The target was an anti-sigma factor antagonist from Virgisporangium, or possibly one domain of that protein. Its binding site was a largely hydrophobic helical surface, bordered by basic side chains and by loops bearing several aspartates.

Target sequence: MVTPHGDIDLVTSPEFHTAVHAAIDEGATALVIDLSDAGFLDSTALGVLVSAHRRLKDRLAIAAARPVVQRLFEVTQFTTVLRIYPTVDGALDDLRP

The starting design was an 84-residue minibinder that met this surface with helices 1 and 3.

Starting sequence: SLSPKEFLLEIFEAALDEMNKLLIDLYAAAATSKASDEELGAKELKETYKRVEGYPEEKQKAIKELIDKIPPFQFEHFKRKRAQ

Co-folded model of the target and the binder:
Amino acid sequence: MVTPHGDIDLVTSPEFHTAVHAAIDEGATALVIDLSDAGFLDSTALGVLVSAHRRLKDRLAIAAARPVVQRLFEVTQFTTVLRIYPTVDGALDDLRP
Amino acid sequence: SLSPKEFLLEIFEAALDEMNKLLIDLYAAAATSKASDEELGAKELKETYKRVEGYPEEKQKAIKELIDKIPPFQFEHFKRKRAQ
Repeated sequence: MVTPHGDIDLVTSPEFHTAVHAAIDEGATALVIDLSDAGFLDSTALGVLVSAHRRLKDRLAIAAARPVVQRLFEVTQFTTVLRIYPTVDGALDDLRP
Repeated sequence: SLSPKEFLLEIFEAALDEMNKLLIDLYAAAATSKASDEELGAKELKETYKRVEGYPEEKQKAIKELIDKIPPFQFEHFKRKRAQ
């Protein structure tokens, strides 16, 4: 599970990208990205989510986005492509066989 | 003959690539220009829409529609970060 803290933007997205892709490179077959402590995501952060989805497809889950981030997902229609959950527990339950 | 989901992913990738270029150019321009944040944002967004004209015609409308929805979130964040 990857849990970023604070804003994920042009400055911090390289670290977020590294953490996500290192987890996949280390053999994670499913991944939850916990957004409960993320205040904001810009286009560079959204790009990391899409790149992770390309590698994991249905084995990627995004969880616990705060209201501003959830609205961004909704207006951009990321909710139609990414598996997005209100809670980490819901995401974990859905990824289990 | 892309599936609807794969077409949408290509649109996401294209729009996000263009918005990333916008962000990079916006921060670079802010470091060297005396223009207001609003003027810089408008200029970089105009250039972004020009670059979208280089995409396949069948994708251009969908890319523009997605780009329309992102700048309000990003410009408010950009202004907040510069005020800090």

All structures and effects came from comparing computer predictions of the interface, and none was measured. Each trial altered the parent sequence, meaning the best design up to that point.

## Trial 1: Glu6Pro

Glu6Pro replaced a helix 1 glutamate that formed a salt bridge with target Arg54. Predicted binding was weaker, and the change was dropped. Proline made no lasting contact, and binder Lys5 and Leu9 lost their packing against target Val81. Both the missing charge and proline's tendency to distort helices may have contributed.

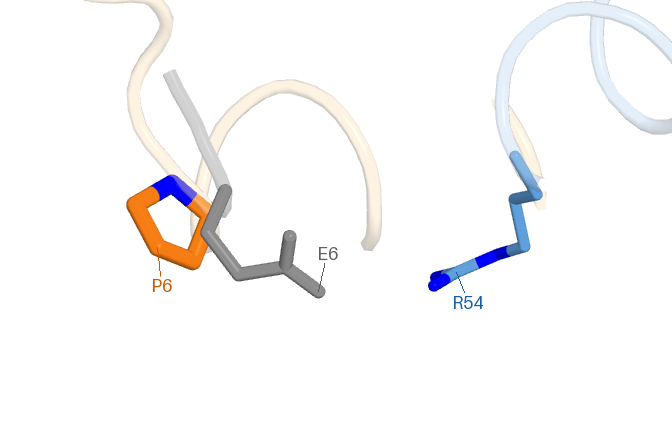
Glu6Pro beside target Arg54, with the old side chain gray, the new one orange and target residues blue. These views use one predicted model apiece and draw its polar contacts as dashes; the discussion ignores those that don't recur across predictions.

## Trial 2: Leu16Tyr

Leu16Tyr enlarged a helix 1 residue that rested on target Ser43 and Leu46. Computed binding went down sharply. Tyrosine additionally reached target Val50 and Phe78, but binder Glu6 and Leu9 lost hold of target Arg54. The bulky ring probably shifted the helix, and leucine was retained.

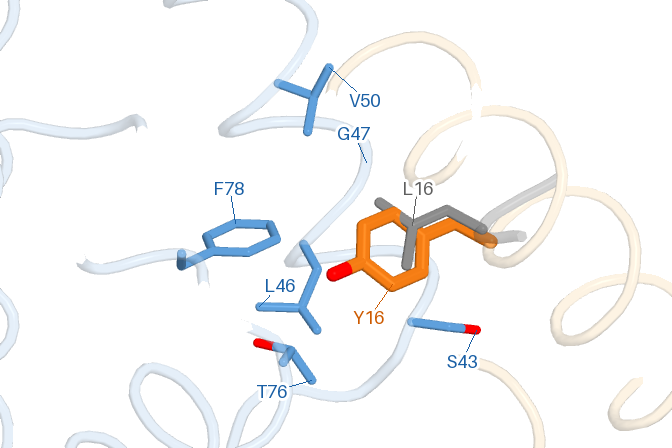
Leu16Tyr with target Ser43, Leu46, Val50 and Phe78.

## Trial 3: Asp37Ser + Gln74Glu

Asp37, in binder helix 2, had no persistent target contact. Gln74, in helix 3, lay against target Asp42 and Ser43 and hydrogen-bonded to the serine's backbone and side chain. With Asp37Ser + Gln74Glu, computed binding went up, and this became the parent sequence.

Ser37 made no steady contact either, while Glu74 kept the glutamine's interactions despite the like charge of target Asp42. A carboxylate may suit the backbone NH of target Ser43 at the start of a helix, although neither change was tested alone.

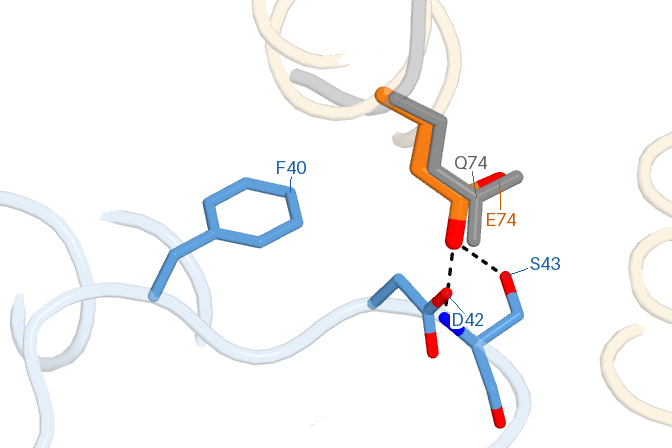
Gln74Glu with target Phe40, Asp42 and Ser43.

## Trial 4: Leu9Gln + Lys69Asp

Leu9Gln + Lys69Asp altered both contacting helices. The leucine had packed against target His53, Arg54 and Val81, and the lysine against target Val75. Predicted binding was much weaker, and the pair was discarded. The binder could not be placed reliably, plausibly because both changes removed nonpolar packing surface.

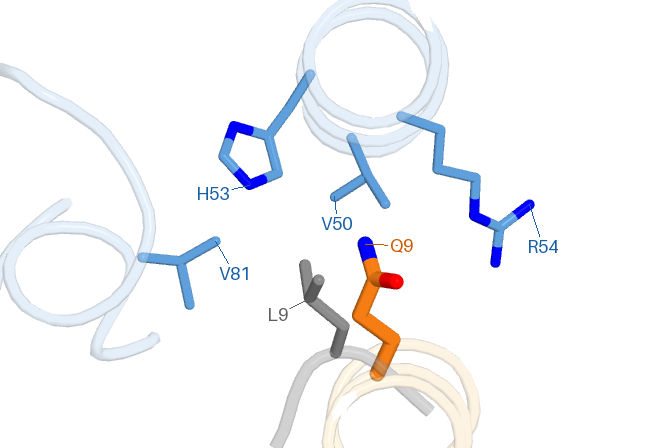
Leu9Gln with target Val50, His53, Arg54 and Val81.

## Trial 5: Leu16Ile

Leu16Ile moved the branch point of the side chain lying on target Ser43 and Leu46. Computed binding was essentially unchanged, so the parent sequence kept leucine. Isoleucine touched target Leu46 and Gly47, suggesting that this spot tolerated another aliphatic shape of the same size.

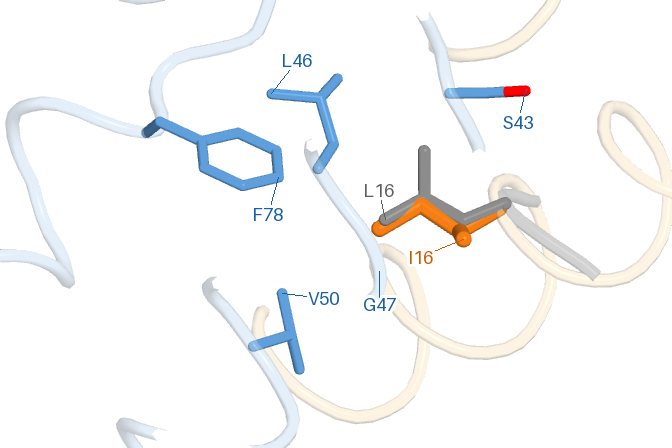
Leu16Ile with target Ser43, Leu46 and Gly47.

## Trial 6: Asn20Asp + Glu74Asp

Asn20Asp + Glu74Asp involved two hydrogen bonds to the target backbone, from Asn20 in helix 1 to target Thr44 and from Glu74 to target Ser43. Computed binding fell steeply, and neither change was kept. Asp20 only grazed target Ser43 and Thr44, and Asp74 only brushed target Phe40. Added charge at position 20, shorter reach at 74, or both could explain the lost bonds.

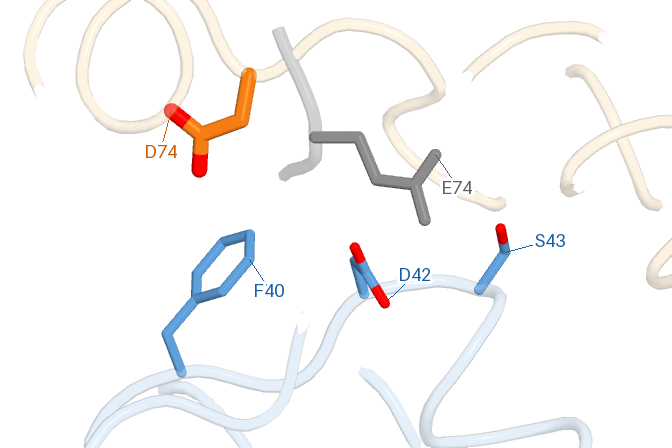
Glu74Asp with target Phe40, Asp42 and Ser43.

## Trial 7: Ile70Val

Ile70Val trimmed one carbon from a helix 3 residue in faint contact with target Thr76. Predicted binding was weaker, so isoleucine stayed. Valine lightly touched target Leu72 and Thr76, and binder Met19 gained contact with target Ser43. These contacts did not explain the decline.

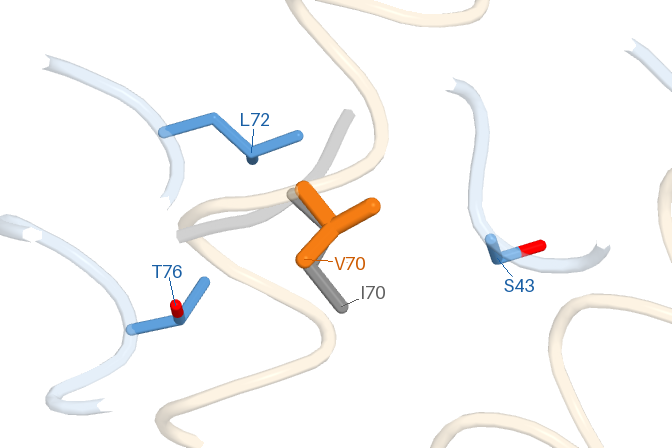
Ile70Val with target Ser43, Leu72 and Thr76.

## Trial 8: Lys5Leu

Near the start of helix 1, Lys5Leu replaced a lysine that skimmed target His53 and Val81. Computed binding went down, and the change was set aside. Leucine only grazed target Val81, so its hydrophobic surface apparently found little to cover, but the contacts gave no clear cause for the loss.

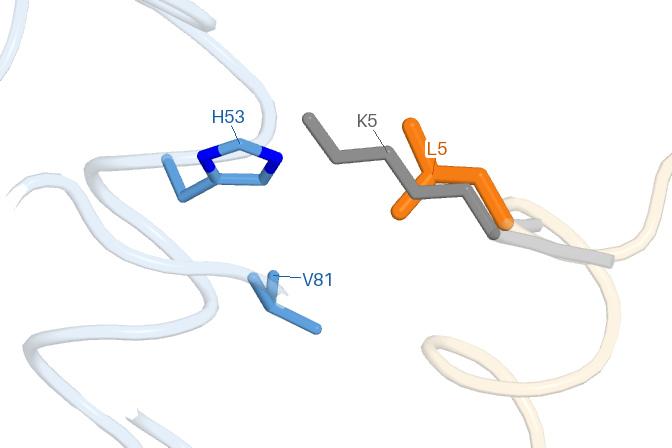
Lys5Leu with target His53 and Val81.

## Trial 9: Leu66Ser

Leu66Ser put a small polar residue where helix 3 leaned on target Thr76. Predicted binding was far weaker, with no dependable arrangement of the complex. The leucine, which was retained, probably supplied packing that serine could not, and may also have supported the binder's fold.

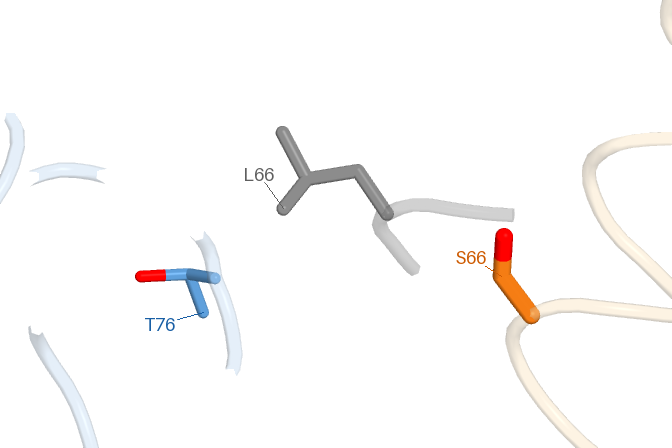
Leu66Ser overlaid on the earlier design's pose, with target Thr76.

## Trial 10: Glu6Leu + Asn20Ala

Glu6Leu + Asn20Ala replaced the salt-bridge partner of target Arg54 and the hydrogen-bond partner of target Thr44. Computed binding dropped greatly, and the pair was rejected. The binder's position became uncertain. Neither new side chain could make the original polar interaction, a likely cost that could not be divided between them.

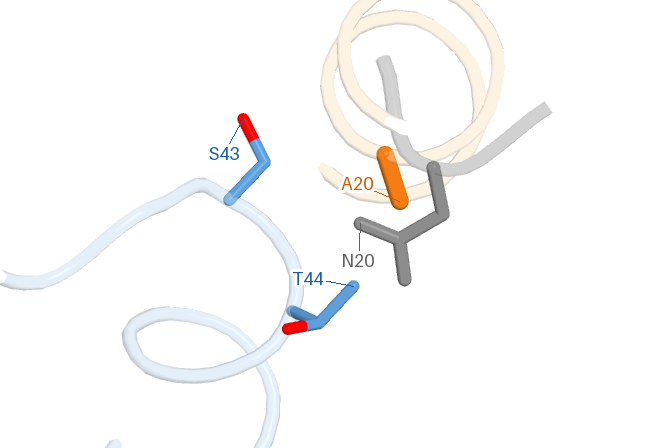
Asn20Ala overlaid on the earlier design's pose, with target Ser43 and Thr44.

## Trial 11: Leu16Asp + Phe73Met

Binder Leu16 touched target Ser43 and Leu46, while Phe73 in helix 3 covered target Val68, Arg71, Leu72 and Val75. Leu16Asp + Phe73Met made predicted binding much weaker and was not adopted. No trustworthy placement emerged. Burying a charge beside target Leu46, losing the broad aromatic ring, or both may have been responsible.

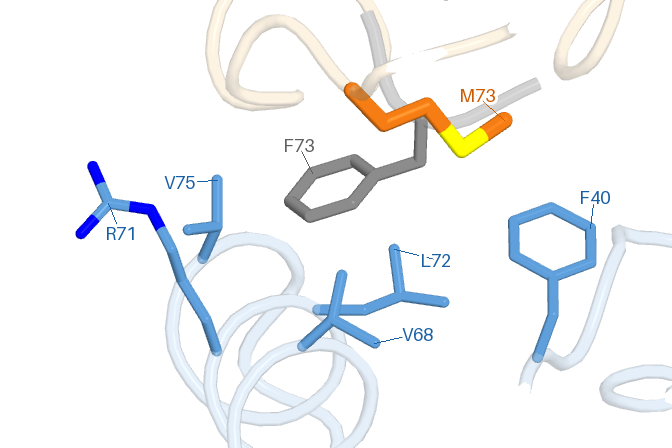
Phe73Met overlaid on the earlier design's pose, with target Phe40, Val68, Arg71, Leu72 and Val75.

## Trial 12: Phe12Met

Phe12Met exchanged a helix 1 ring, seated on target Phe78 and Val81, for a flexible nonpolar chain. Predicted binding was stronger, and the change entered the parent sequence. Methionine kept both contacts and added target Gln77. Binder Leu8 also reached that glutamine, and binder Tyr27 met target Leu10. The slimmer side chain may have let the helix settle more closely.

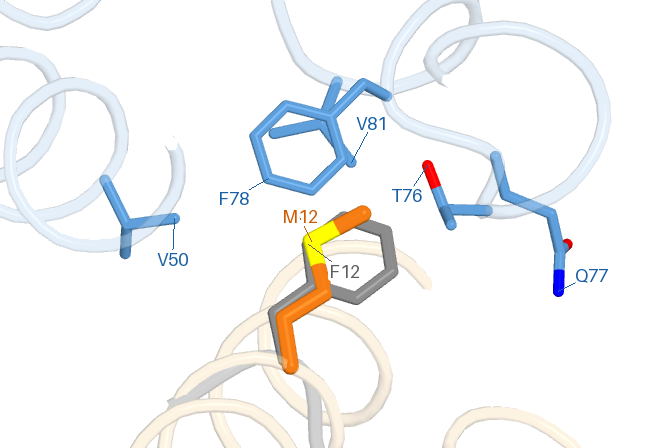
Phe12Met with target Gln77, Phe78 and Val81.

## Trial 13: Glu13Leu + Ile70Val

Glu13 in helix 1 lay on target Val50 and formed a salt bridge with target Arg54, while binder Ile70 brushed target Thr76. After Glu13Leu + Ile70Val, computed binding went down sharply, and both changes were dropped.

Both new residues touched the same partners, but binder Glu6 and Leu9 also let go of target Arg54. Since Ile70Val had cost less on the previous parent sequence, losing the salt bridges probably added to the damage.

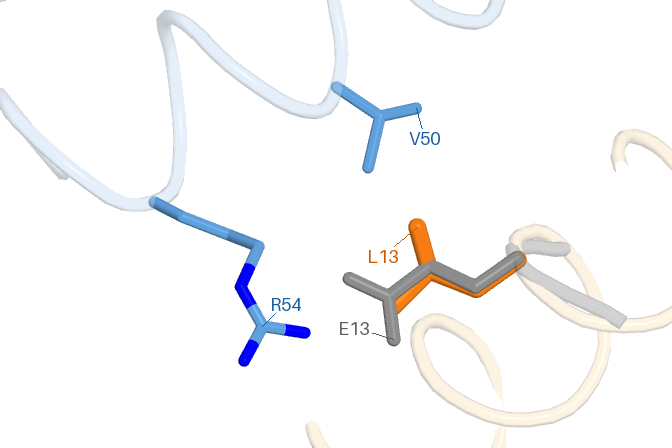
Glu13Leu with target Val50 and Arg54.

## Trial 14: Leu16Tyr + Leu66Phe

Leu16Tyr + Leu66Phe placed rings where leucines had touched target Ser43 and Leu46, and target Thr76, respectively. Predicted binding was weaker, so both leucines remained. Phe66 kept the threonine contact and Tyr16 spread onto target Gly47, Val50 and Phe78, but binder Met12 lost target Gln77 and Val81. The tyrosine may have crowded its neighbor one helical turn away.

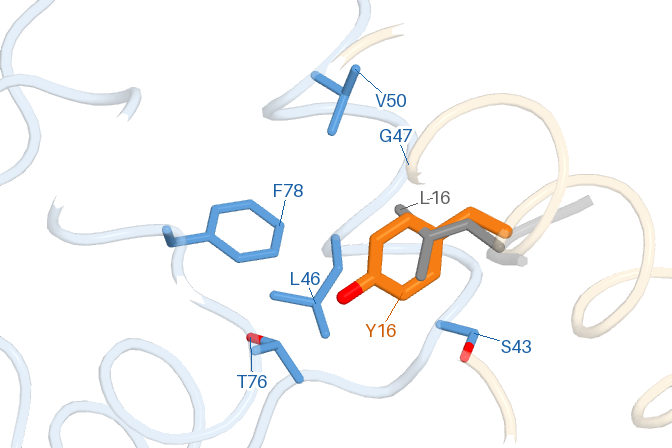
Leu16Tyr with target Ser43, Leu46, Gly47, Val50 and Phe78.

## Trial 15: Glu74Lys + Lys81Arg

Glu74Lys + Lys81Arg reversed the charge of the residue bonded to target Ser43 and replaced a helix 3 lysine that scarcely reached target Asp9. Computed binding fell a long way, and the parent sequence stood.

Arg81 gained a salt bridge to target Asp9 and contact with target Val11. However, Lys74 lost the serine hydrogen bonds, and binder Phe73 parted from target Phe40, Val68 and Arg71. These losses apparently outweighed the new bridge.

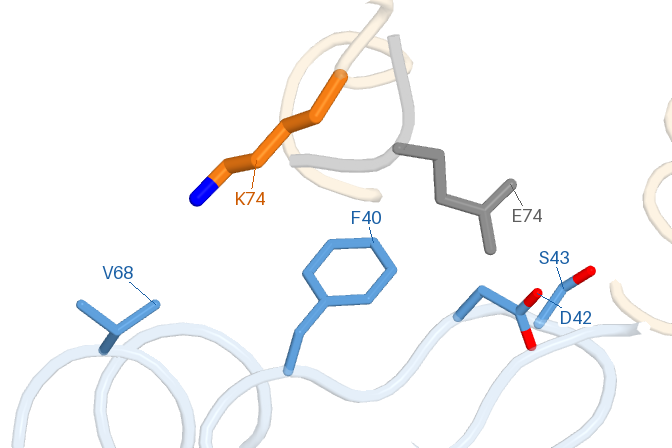
Glu74Lys with target Phe40, Asp42, Ser43 and Val68.

## Trial 16: Glu6Gln + Leu16Tyr

Glu6Gln + Leu16Tyr neutralized a partner of target Arg54 and enlarged the residue on target Ser43 and Leu46. Predicted binding was much weaker, and neither change was retained. Gln6 had no stable contact, while Tyr16 added target Val50 and Phe78. Binder Leu9 lost target Arg54 and binder Met12 lost target Gln77, consistent with a displaced helix 1.

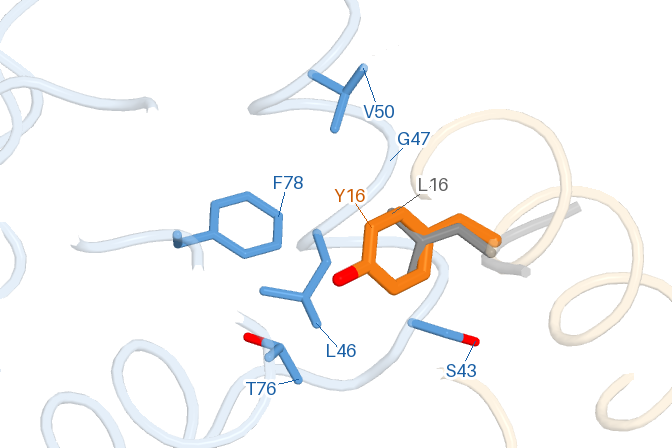
Leu16Tyr among target Ser43, Leu46, Val50 and Phe78.

## Trial 17: His77Lys

His77Lys replaced a helix 3 histidine that sat against target Asp7 and Phe40 and hydrogen-bonded to target Asp9. Computed binding went down steeply, so histidine stayed. Lysine formed a salt bridge with target Asp7 and still touched Phe40, but the hydrogen bond vanished and binder Phe73 lost target Phe40. The ring's shape and bonding geometry seemed to matter more than positive charge.

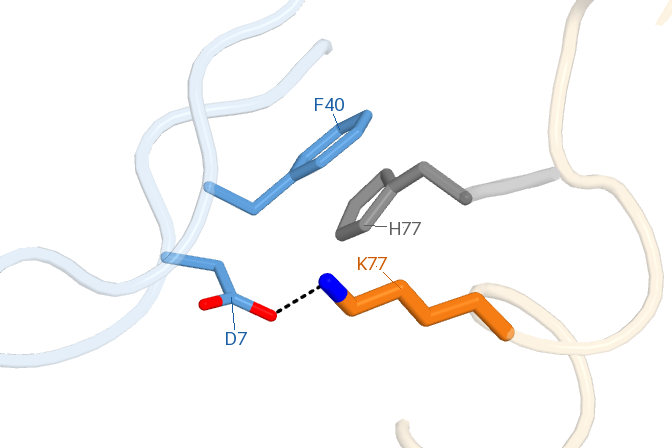
His77Lys with target Asp7 and Phe40, the old binder overlaid on the new pose.

## Trial 18: Leu16Tyr

Leu16Tyr was tried alone with Met12 present, again replacing the leucine on target Ser43 and Leu46. Predicted binding was far weaker, and the change was rejected. Tyrosine touched target Leu46, Val50 and Phe78 and hydrogen-bonded to the backbone of target Thr76. Yet binder Asn20 lost its bond to target Thr44, and binder Met12 lost target Gln77.

Excess bulk again seemed the likely cause. The milder decline in trial 14 suggested that Phe66 had partly compensated for the tyrosine.

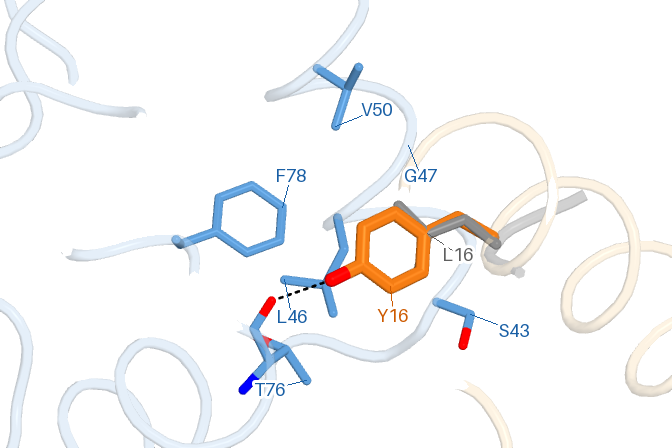
Leu16Tyr with target Leu46, Val50, Thr76 and Phe78.

## The resulting design

The best design came from trial 12 and carried Phe12Met + Asp37Ser + Gln74Glu. Its predicted binding was much stronger than that of the starting design, and its interface was modelled with confidence.

Final sequence: SLSPKEFLLEIMEAALDEMNKLLIDLYAAAATSKASSEELGAKELKETYKRVEGYPEEKQKAIKELIDKIPPFEFEHFKRKRAQ

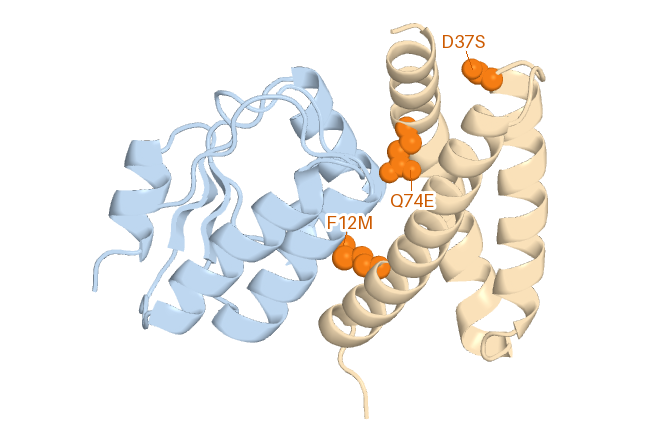
The final complex, with the target pale blue, the binder pale orange and side chains that differ from the start as orange spheres.

On binder helix 1, the predictions favored nonpolar side chains of moderate size: leucine at 9, methionine at 12 against target Gln77, Phe78 and Val81, and leucine or isoleucine at 16 against target Leu46. Alongside these, they favored glutamates at 6 and 13 for target Arg54, and asparagine at 20 for the backbone of target Thr44.

On helix 3, they favored a large hydrophobic residue at 66, isoleucine at 70, phenylalanine at 73, glutamate at 74 to reach target Ser43, and histidine at 77 beside target Asp9 and Phe40. The preferences at 9, 13, 20, 73 and 74 rested on paired changes and were less certain.

The changes to avoid, according to the predictions, were proline at 6, leucine at 5, tyrosine at 16, serine at 66, and those that sacrificed the hydrogen bonds to target Ser43 and Thr44. Extra contacts from one side chain often came at the expense of others, and computed binding was strongest when the existing network stayed intact.